The target is the ChsH2 C-terminal OB-fold domain-containing protein from Bryobacterales.

Target sequence: MRSGVVYTETVVHLAPPAFAADAPYQVAIVTLEDGSRLTARIGGERVVIGDRVIETEPAADPPQFHKTL

Starting nanobody, numbered sequentially along the chain: QVQLVESGGGSVQAGGSLRLSCAASGYISSVVRFGWFRQAPGKEREGVAALSVFGGKTYYADSVKGRFTVSLDNAKNTVYLQMNSLKPEDTALYYCAAAVLFSSEVLRPERYSYWGQGTQVTVSA

This is the structural model for those sequences.
Amino acid sequence: MRSGVVYTETVVHLAPPAFAADAPYQVAIVTLEDGSRLTARIGGERVVIGDRVIETEPAADPPQFHKTL
Amino acid sequence: QVQLVESGGGSVQAGGSLRLSCAASGYISSVVRFGWFRQAPGKEREGVAALSVFGGKTYYADSVKGRFTVSLDNAKNTVYLQMNSLKPEDTALYYCAAAVLFSSEVLRPERYSYWGQGTQVTVSA
């Protein structure tokens, strides 16, 4: 279960077919605790740069994260 | 870690209306989609309606389109199912469900992580 901080984010309106039913949604680059970065879909509550996020379980491909308190 | 409690079920004559409520609590910031499902005796649970939290997009089974409306009150964290023009075939135990992962299969029960205990809807001829 990975956690990190939102580095950048945007809203996806035109999603690939596998995710079209859930569009629109946010995608973010997340800086992980080890300093590495990944691209993740953001579920649930909207996030902004600097928000803390945690990986949603079970693990998905591409990764999915959501806002923490 | 998401709790869902349905209410509003009951008995009504064909042609009538009911509004179901689903109060959501707990770690709801992780929820991407709410769904309504129903199960009649001897049948498999089937998807009725779904609502995407971020964009508010709604989805309906063909059998209920034009008659049922799903909505979300974000301030109350409550999902509603307005059911109009009810038919005897709508008789079932109705469940609210919450999904935390995105999926293209929004009316499939396997895509939902949290479930309420259900509220009975009975429609008499």
């Amino acid at each position: 279960m990975r956690s990190g901080v939102v580095y950048t984010e945007t809203v996806v309106h035109l999603a690939p077919p596998a995710f079209a039913a859930d569009a629109p949604y946010q995608v973010a680059i997340v800086t992980l605790e080890d300093g590495s970065r990944l691209t993740a879909r953001i579920g649930g509550e909207r996030v902004v740069i600097g928000d803390r996020v945690i990986e949603t379980e079970p693990a998905a491909d591409p990764p999915q994260f959501h806002k923490t308190l | 870690q998401v709790q869902l409690v349905e209410s509003g079920g009951g008995s009504v004559q064909a042609g009538g209306s009911l509004r179901l409520s689903c109060a959501a609590s707990g770690y709801i910031s992780s929820v991407v989609r709410f769904g309504w499902f129903r199960q009649a005796p001897g049948k498999e649970r089937e998807g009725v309606a779904a609502l995407s939290v971020f964009g508010g997009k709604t989805y309906y089974a063909d059998s209920v389109k034009g008659r049922f409306t799903v909505s979300l009150d974000n301030a109350k964290n409550t999902v509603y199912l307005q059911m109009n023009s009810l038919k005897p075939e709508d008789t079932a135990l109705y469940y609210c469900a919450a999904a935390v992962l995105f999926s293209s299969e929004v009316l499939r029960p396997e895509r939902y992580s949290y479930w309420g205990q259900g509220t009975q809807v009975t429609v008499s001829a």

Nothing here comes from experiment; the structures and their effects on binding are all predicted.

## Trial 1: positions 101 and 104

Let's talk about Leu101Val and Ser104Ala, both in the binder's CDR3. Leu101 rests against the target's Thr56 and Pro58, while Ser104 grazes Ala18, Ala21 and Asp22. The pair is predicted to hurt binding, so the starting sequence remains the working design. The variant cannot be placed reliably on the target. Valine may fall short of Pro58, but the two edits cannot be separated.

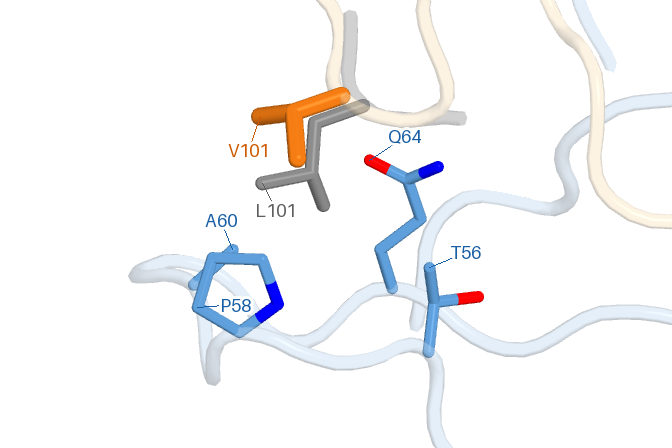
Leu101Val near the target's Thr56 and Pro58, with the old side chain gray, the new one orange and target residues blue. The close-ups each come from a single predicted structure, whose polar contacts are dashed; the discussion ignores those that don't recur across predictions.

## Trial 2: positions 27, 30 and 33

Tyr27Gln, Ser30Arg and Arg33Gly all fall in CDR1. Tyr27 and Ser30 lean on the target's His66, Tyr27 with a hydrogen bond, and Arg33 forms a salt bridge with the target's Asp22. Predicted affinity drops, and no dependable pose emerges. Losing an aromatic ring and a charge pair together probably loosens the loop's hold.

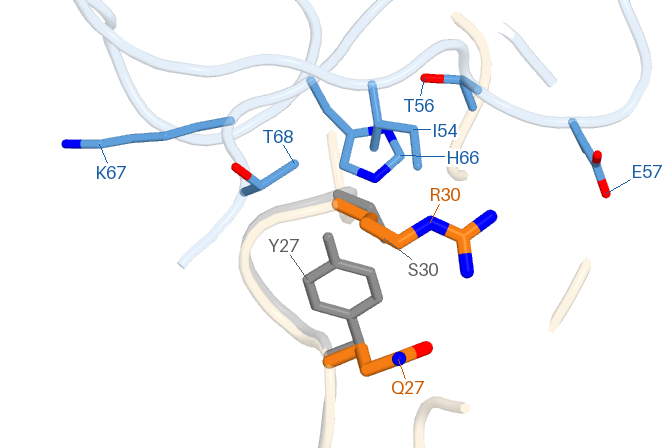
Ser30Arg and Tyr27Gln laid onto the earlier pose, near the target's Thr56 and His66.

## Trial 3: positions 30 and 103

Ser30Asp changes a neighbour of the target's His66, and Ser103Gly a residue whose backbone hydrogen-bonds to the target's Asp22. This binder is expected to engage less tightly than the working design, and its position is uncertain. Glycine can make the same backbone bond, so added flexibility, or the new charge at 30, is the likelier cost.

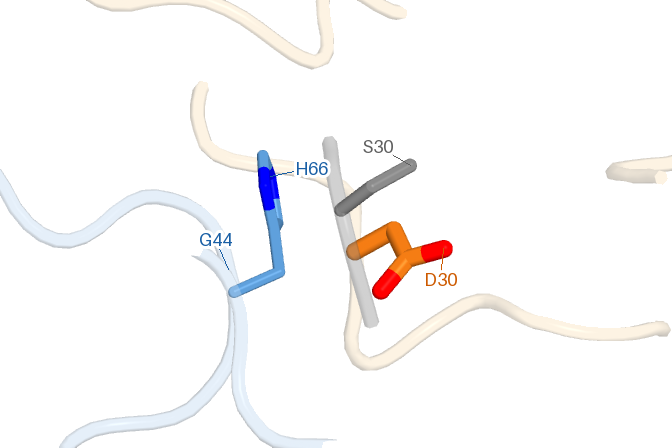
Ser30Asp with the target's Gly44 and His66.

## Trial 4: positions 102 and 104

Now take Phe102Ile and Ser104Lys. Phe102 nestles among the target's Asp22, Tyr25, Arg41, Ile42, Gly43 and Gln64, with a backbone hydrogen bond to Gln64; Ser104 is peripheral. The edits are predicted to weaken binding and leave the complex poorly defined. Isoleucine probably cannot fill the space of a flat ring, though the long lysine may also interfere.

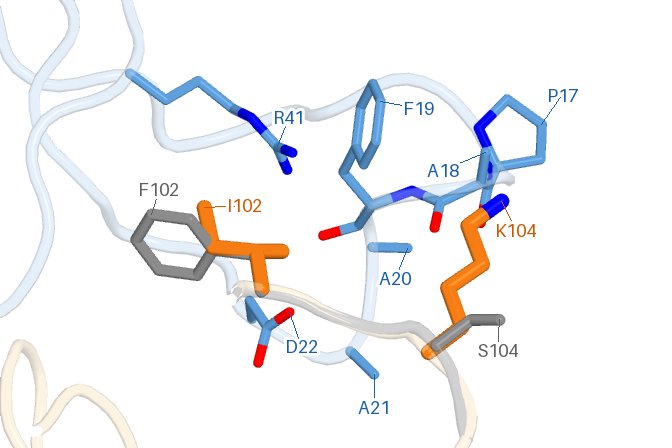
Phe102Ile and Ser104Lys laid onto the earlier pose, with the target's Pro17 to Asp22 and Arg41.

## Trial 5: positions 100 and 102

Val100Thr alters a residue that touches the target's Thr56 and bonds through its backbone to Gln64, and Phe102Ser removes the ring beside the target's Tyr25 and Arg41. The variant comes out as affinity-lowering in the prediction, without a settled pose. Threonine keeps valine's shape, so I suspect the cavity left by serine.

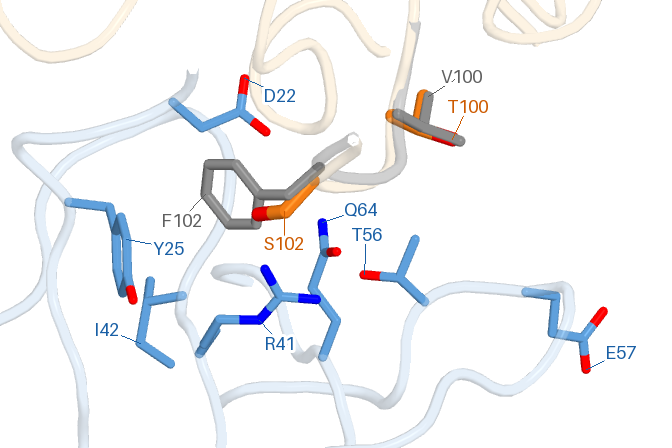
Phe102Ser and Val100Thr laid onto the earlier pose, near the target's Tyr25, Arg41 and Thr56.

## Trial 6: positions 54, 55 and 102

Phe54Trp and Gly55Arg in CDR2 come with Phe102Gly. Phe54 lies against the target's Val11, Pro24, Tyr25, Gln26 and Arg46, Gly55 skims Pro24, and Phe102 fills its niche by Arg41. Modelled binding is looser than the working design's, with no trustworthy placement. Crowding in CDR2 and an emptied niche are both plausible causes.

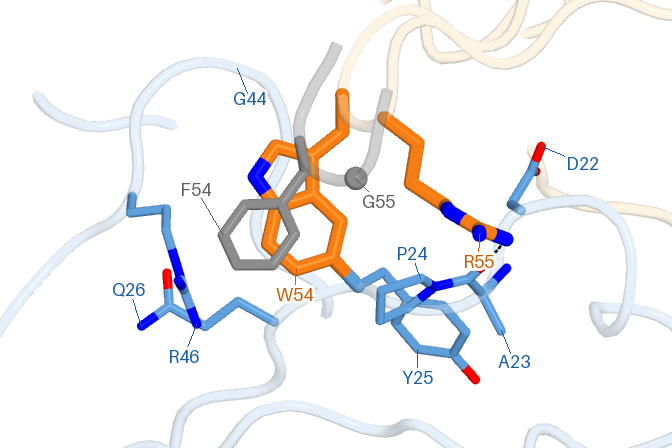
Phe54Trp and Gly55Arg beside the target's Pro24, Tyr25, Gln26 and Arg46.

## Trial 7: positions 55, 101 and 103

Consider Gly55Thr, Leu101Val and Ser103Ile. On the target, Gly55 brushes Pro24, Leu101 meets Thr56 and Pro58, and Ser103's backbone bonds to Asp22. Together the edits are predicted to hurt binding, and the docking is unresolved. All three new residues branch at the beta carbon, which could restrict the shapes these loops adopt.

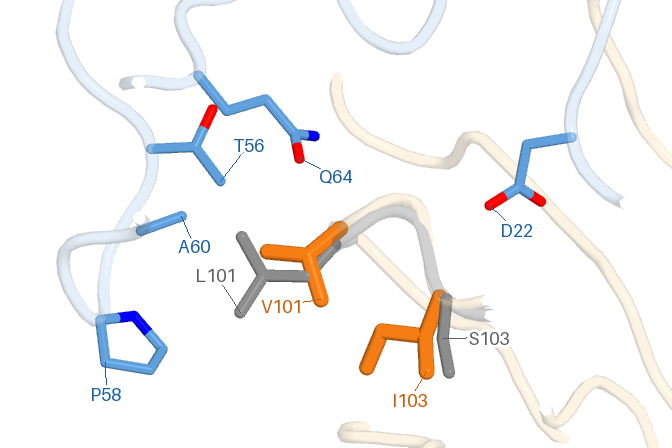
Leu101Val and Ser103Ile laid onto the earlier pose, with the target's Asp22, Thr56 and Pro58.

## Trial 8: positions 101 and 103

Leu101Ser and Ser103Thr revisit the contacts with the target's Thr56 and Pro58 and with its Asp22, respectively. Computed affinity falls, again with no reliable arrangement. Serine offers little nonpolar surface to Pro58, and threonine's methyl may crowd the backbone bond; either could be responsible.

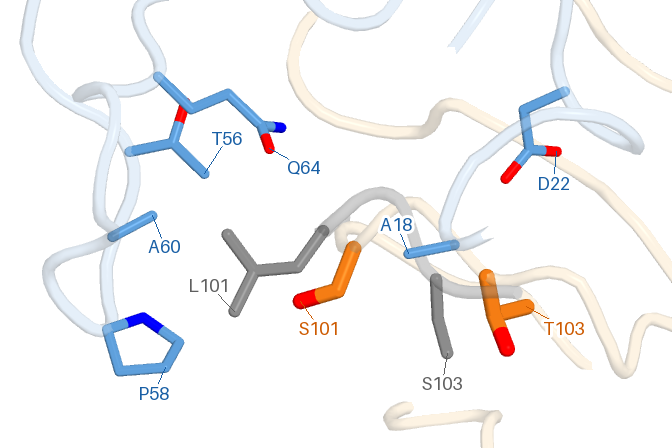
Leu101Ser and Ser103Thr near the target's Asp22, Thr56 and Pro58.

## Trial 9: position 32

Val32Ile adds one carbon to a CDR1 side chain resting on the target's Gly43. The binder bearing it is predicted to hold less tightly than the working design. No convincing pose forms, so the contacts offer no explanation. In this background, even a conservative edit is enough to unsettle the model.

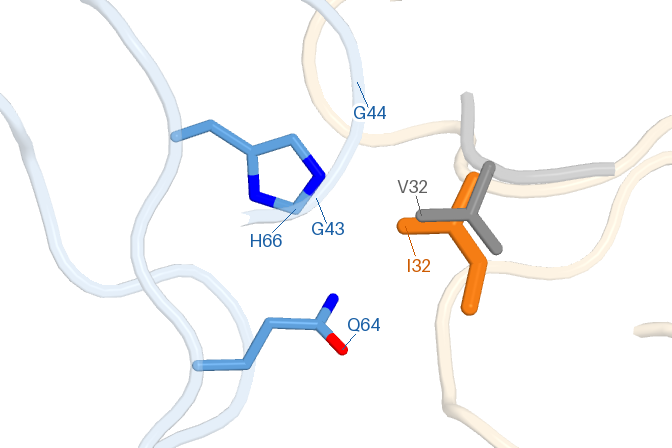
Val32Ile with the target's Gly43, Gly44, Gln64 and His66.

## Trial 10: positions 29, 52 and 54

Next come Ser29Tyr, Ser52Asn and Phe54Gln. Ser29 shares a backbone hydrogen bond with the target's Glu45, Ser52 lightly touches Asp22, and Phe54 covers the patch around Tyr25 and Arg46. The combination is predicted to help binding and becomes the working design.

Tyr29 trades the Glu45 bond for contact with the target's Leu69, and Asn52 hydrogen-bonds to the backbone of Ala21. Gln54 bonds to the backbones of Gln26, Ile42 and Gly44, and both bonds to and lies along Arg46. That patch evidently offers polar groups that an amide can satisfy and a phenyl ring cannot. This is an attractive explanation, although no edit is isolated.

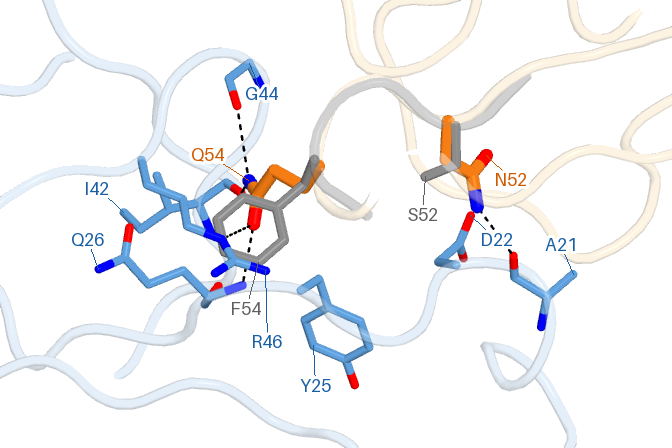
Phe54Gln and Ser52Asn with the target's Ala21, Gln26, Ile42, Gly44 and Arg46.

## Trial 11: positions 30 and 52

Ser30Tyr and Asn52His put rings where serine meets the target's His66 and asparagine bonds to the backbone of Ala21. The predicted loss of affinity is large, and the pose is no longer credible. Either site may be too cramped, and histidine may not reproduce the amide's bonding geometry.

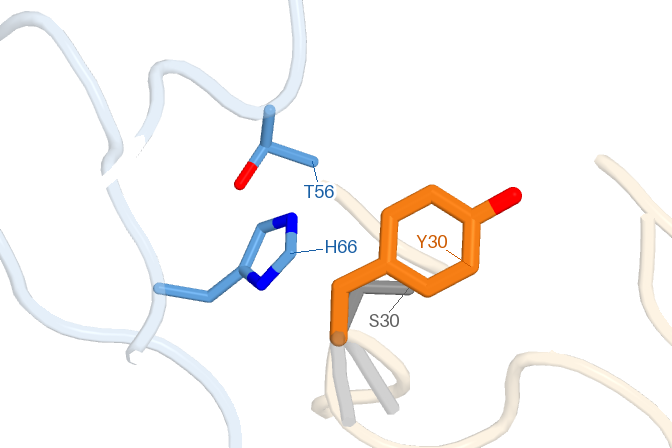
Ser30Tyr beside the target's Thr56 and His66.

## Trial 12: positions 100 and 104

Val100Arg is paired with Ser104Ala. Val100 touches the target's Thr56 and bonds through its backbone to Gln64; Ser104 skims Pro17, Ala18, Ala21 and Asp22. This binder is expected to engage more tightly than the working design, and both edits carry forward.

Arg100 keeps the Gln64 bond, adds one to the backbone of Thr56 and forms a salt bridge with Glu57. Ala104 only brushes Ala18 and Ala21. A long, positive side chain plausibly suits this acidic target loop, but alanine may share the credit.

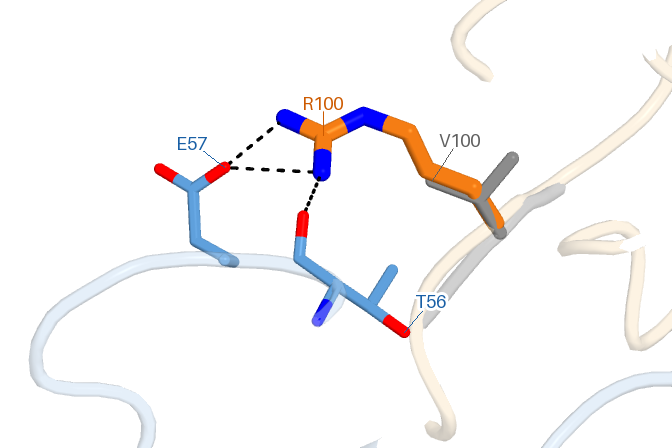
Val100Arg with the target's Thr56 and Glu57.

## Trial 13: position 30

Let's look at Ser30Trp alone, at the contact with the target's His66. It is predicted to hurt binding severely, and the binder has no well-defined seat. This isolates position 30: the space beside His66 probably cannot take a large ring, which would also fit the tyrosine in trial 11.

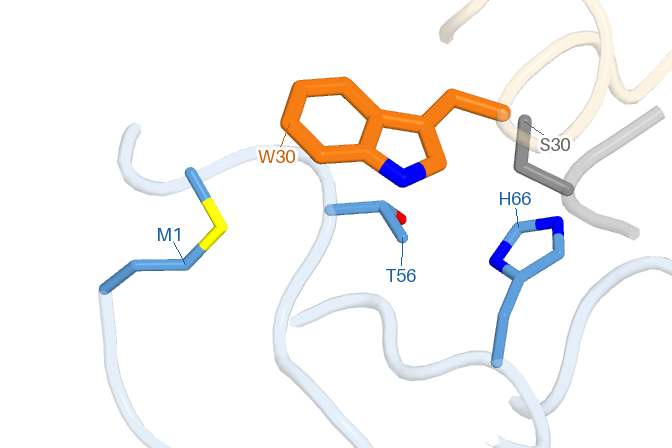
Ser30Trp near the target's Met1, Thr56 and His66.

## Trial 14: positions 57, 101 and 106

Lys57Arg in CDR2 joins Leu101Val and Val106Ala in CDR3. Lys57 grazes the target's Ala20 and Ala23, Leu101 now lies against Thr56 and Glu57, and Val106 just reaches Ala21. The variant is computed to lower affinity.

Arg57 bonds to the backbone of Ala20 and contacts Ala21. However, Val101 only skims Glu57 and Gln64, Ala106 has no lasting contact, and the binder's Gln54 loses its hydrogen bond to Arg46. Those losses may outweigh what the arginine gains.

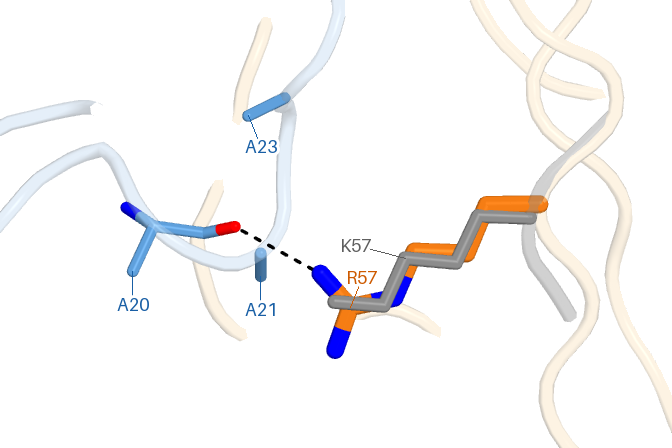
Lys57Arg with the target's Ala20, Ala21 and Ala23.

## Trial 15: positions 30, 52 and 59

Here the edits are Ser30Glu, Asn52Val and Tyr59Gly. Ser30 adjoins the target's His66; Asn52 and Tyr59 both bond to the backbone of Ala21, with the tyrosine also leaning on that residue. Predicted binding is weaker than the working design's.

Glu30 still touches His66, but Val52 merely brushes Ala21 and Asp22, and Gly59 loses contact. Elsewhere, the binder's Lys57 gains a bond to Ala20's backbone and Arg100 touches Thr56, while Val31 loses a backbone bond with Gly44. Stripping the polar side chains from around Ala21 is the likely cost.

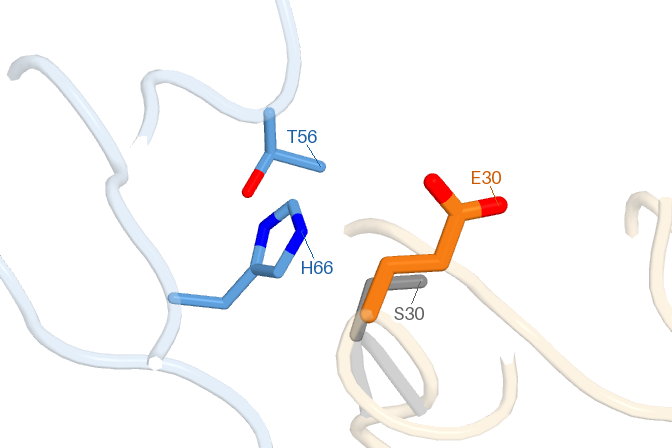
Ser30Glu beside the target's Thr56 and His66.

## Trial 16: positions 29, 52 and 59

Take Tyr29Glu, Asn52Asp and Tyr59Gln. Tyr29 rests on the target's Leu69, and the other two residues bond to the backbone of Ala21. The set is predicted to damage binding badly, leaving the pose in doubt. Aspartate cannot donate a hydrogen bond as asparagine does and would sit near the target's Asp22, while glutamate is a poor partner for leucine. The blame cannot be apportioned.

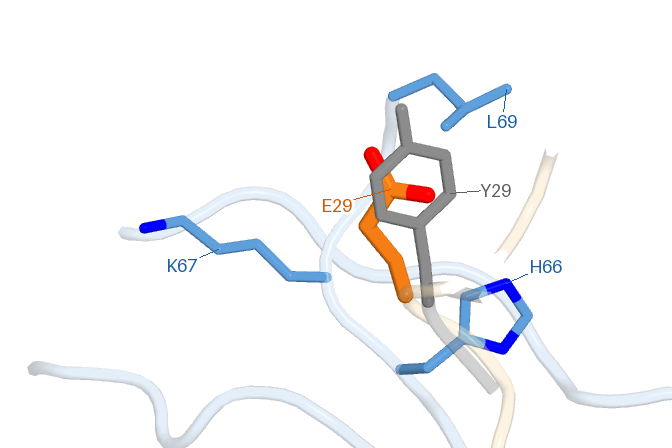
Tyr29Glu with the target's His66, Lys67 and Leu69.

## Trial 17: positions 32, 101 and 106

Val32Ile returns alongside Leu101Val and Val106Ala. Val32 sits on the target's Gly43, Leu101 against Thr56 and Glu57, and Val106 at the edge of Ala21. The variant is predicted to enhance affinity and becomes the working design.

Ile32 spans Gly43 and Asp22, Val101 keeps Glu57, and Ala106 grazes Ala21. The binder's Asn52 now touches Asp22 and Gln54 touches Tyr25. Phe102 gives up Ile42 and Gly43 for Phe19, and Val31 loses its backbone bond with Gly44.

Trial 14 shares both CDR3 edits, so the difference lies in gaining Ile32, keeping Lys57, or both. Since Val32Ile alone was unfavorable in trial 9, any benefit probably depends on the remodelled surroundings.

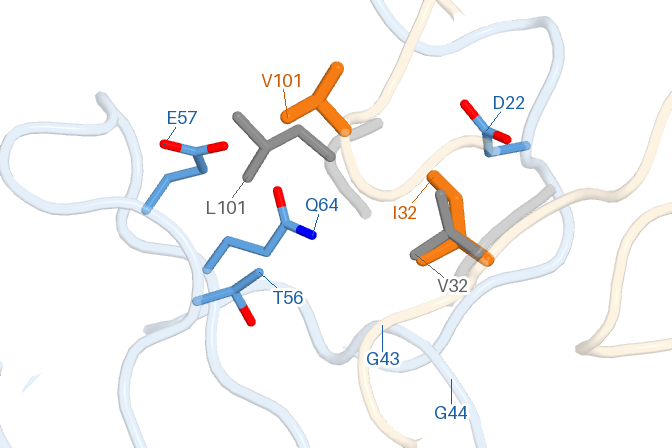
Val32Ile and Leu101Val with the target's Asp22, Gly43, Thr56 and Glu57.

## Trial 18: positions 30, 52 and 59

Ser30Gly, Asn52Arg and Tyr59Leu replace the serine beside the target's His66 and the two residues bonded to Ala21's backbone; Asn52 also touches Asp22. This binder is expected to engage far less tightly than the working design.

Gly30's backbone bonds to His66, and Arg52 lies along Asp22 and Pro24, bonding to their backbones. The binder's Tyr29 gains contact with His66 and Phe102 with Gly43. But Leu59 has no stable partner, Tyr27 loses His66 entirely, and Gln54 leaves Tyr25. The new contacts apparently cannot replace the Tyr27 anchor and the bonds to Ala21.

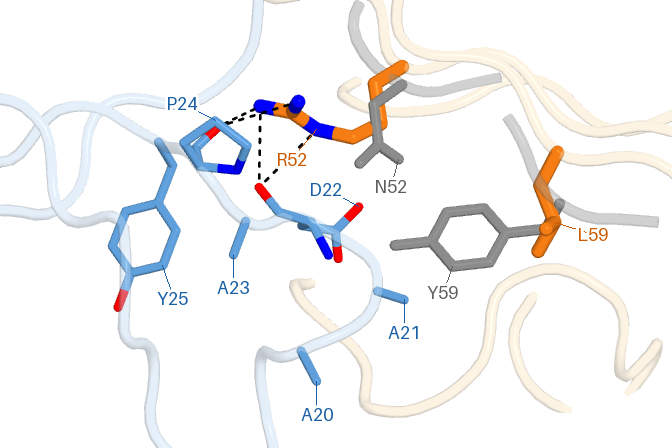
Asn52Arg and Tyr59Leu along the target's Ala20 to Tyr25.

## Trial 19: position 59

Let's turn to Tyr59Gln on its own. The tyrosine lies against the target's Ala21 and hydrogen-bonds to its backbone. The edit is predicted to help binding and is kept.

Gln59 retains the hydrogen bond without the ring contact. The binder's Lys57 now bonds to the backbones of Ala20 and Ala21, Asn52 exchanges its Ala21 bond and its packing against Asp22 for a hydrogen bond to Asp22, and Gln54 loses contact with Tyr25. A slimmer donor may let its neighbours settle against this loop. The result also points to the other two edits as the trouble in trial 16, although the background differs.

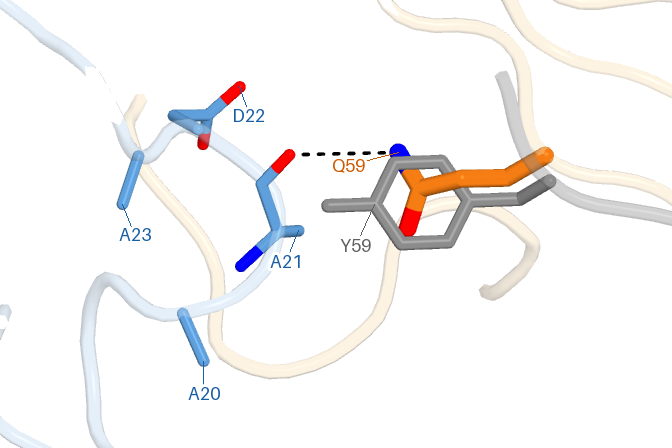
Tyr59Gln with the target's Ala20, Ala21, Asp22 and Ala23.

## What the target wants

The design from trial 19 is the best overall, with a confidently modelled interface and far better predicted binding than the start. It carries Ser29Tyr, Val32Ile, Ser52Asn, Phe54Gln, Tyr59Gln, Val100Arg, Leu101Val, Ser104Ala and Val106Ala.

Final sequence: QVQLVESGGGSVQAGGSLRLSCAASGYIYSVIRFGWFRQAPGKEREGVAALNVQGGKTQYADSVKGRFTVSLDNAKNTVYLQMNSLKPEDTALYYCAAARVFSAEALRPERYSYWGQGTQVTVSA

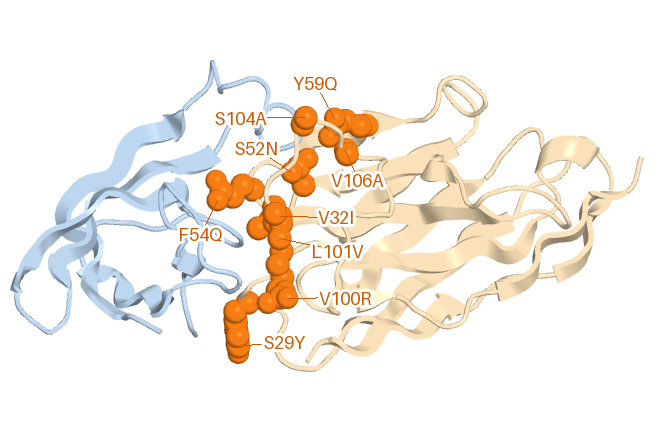
The whole final complex, target pale blue and binder pale orange, with side chains that differ from the start shown as orange spheres.

The predictions favor hydrogen-bond donors facing the target's loop from Ala18 to Ala23. The binder's Lys57 and Gln59 bond to its backbone, as do the main chains of Ser103 and Ala104, while Arg33 and Asn52 engage Asp22. They also favor glutamine at 54, reaching the backbones of Gln26, Ile42 and Gly44, and arginine at 100, which in the final model bonds to Glu57's backbone.

Shape matters at the other binder positions. The favored design keeps Phe102 among the target's Phe19, Tyr25 and Arg41, fits Ile32 against Gly43, and holds His66 with Tyr27 and a small Ser30.

The clearest thing to avoid is a bulky ring at 30. The predictions also disfavor variants that shrink Phe102, replace Asn52 or Ser103, or leave 59 unable to hydrogen-bond, though those edits always came with others. Modest size changes at 32 and 101 are favored only in some combinations and need judging alongside their neighbours.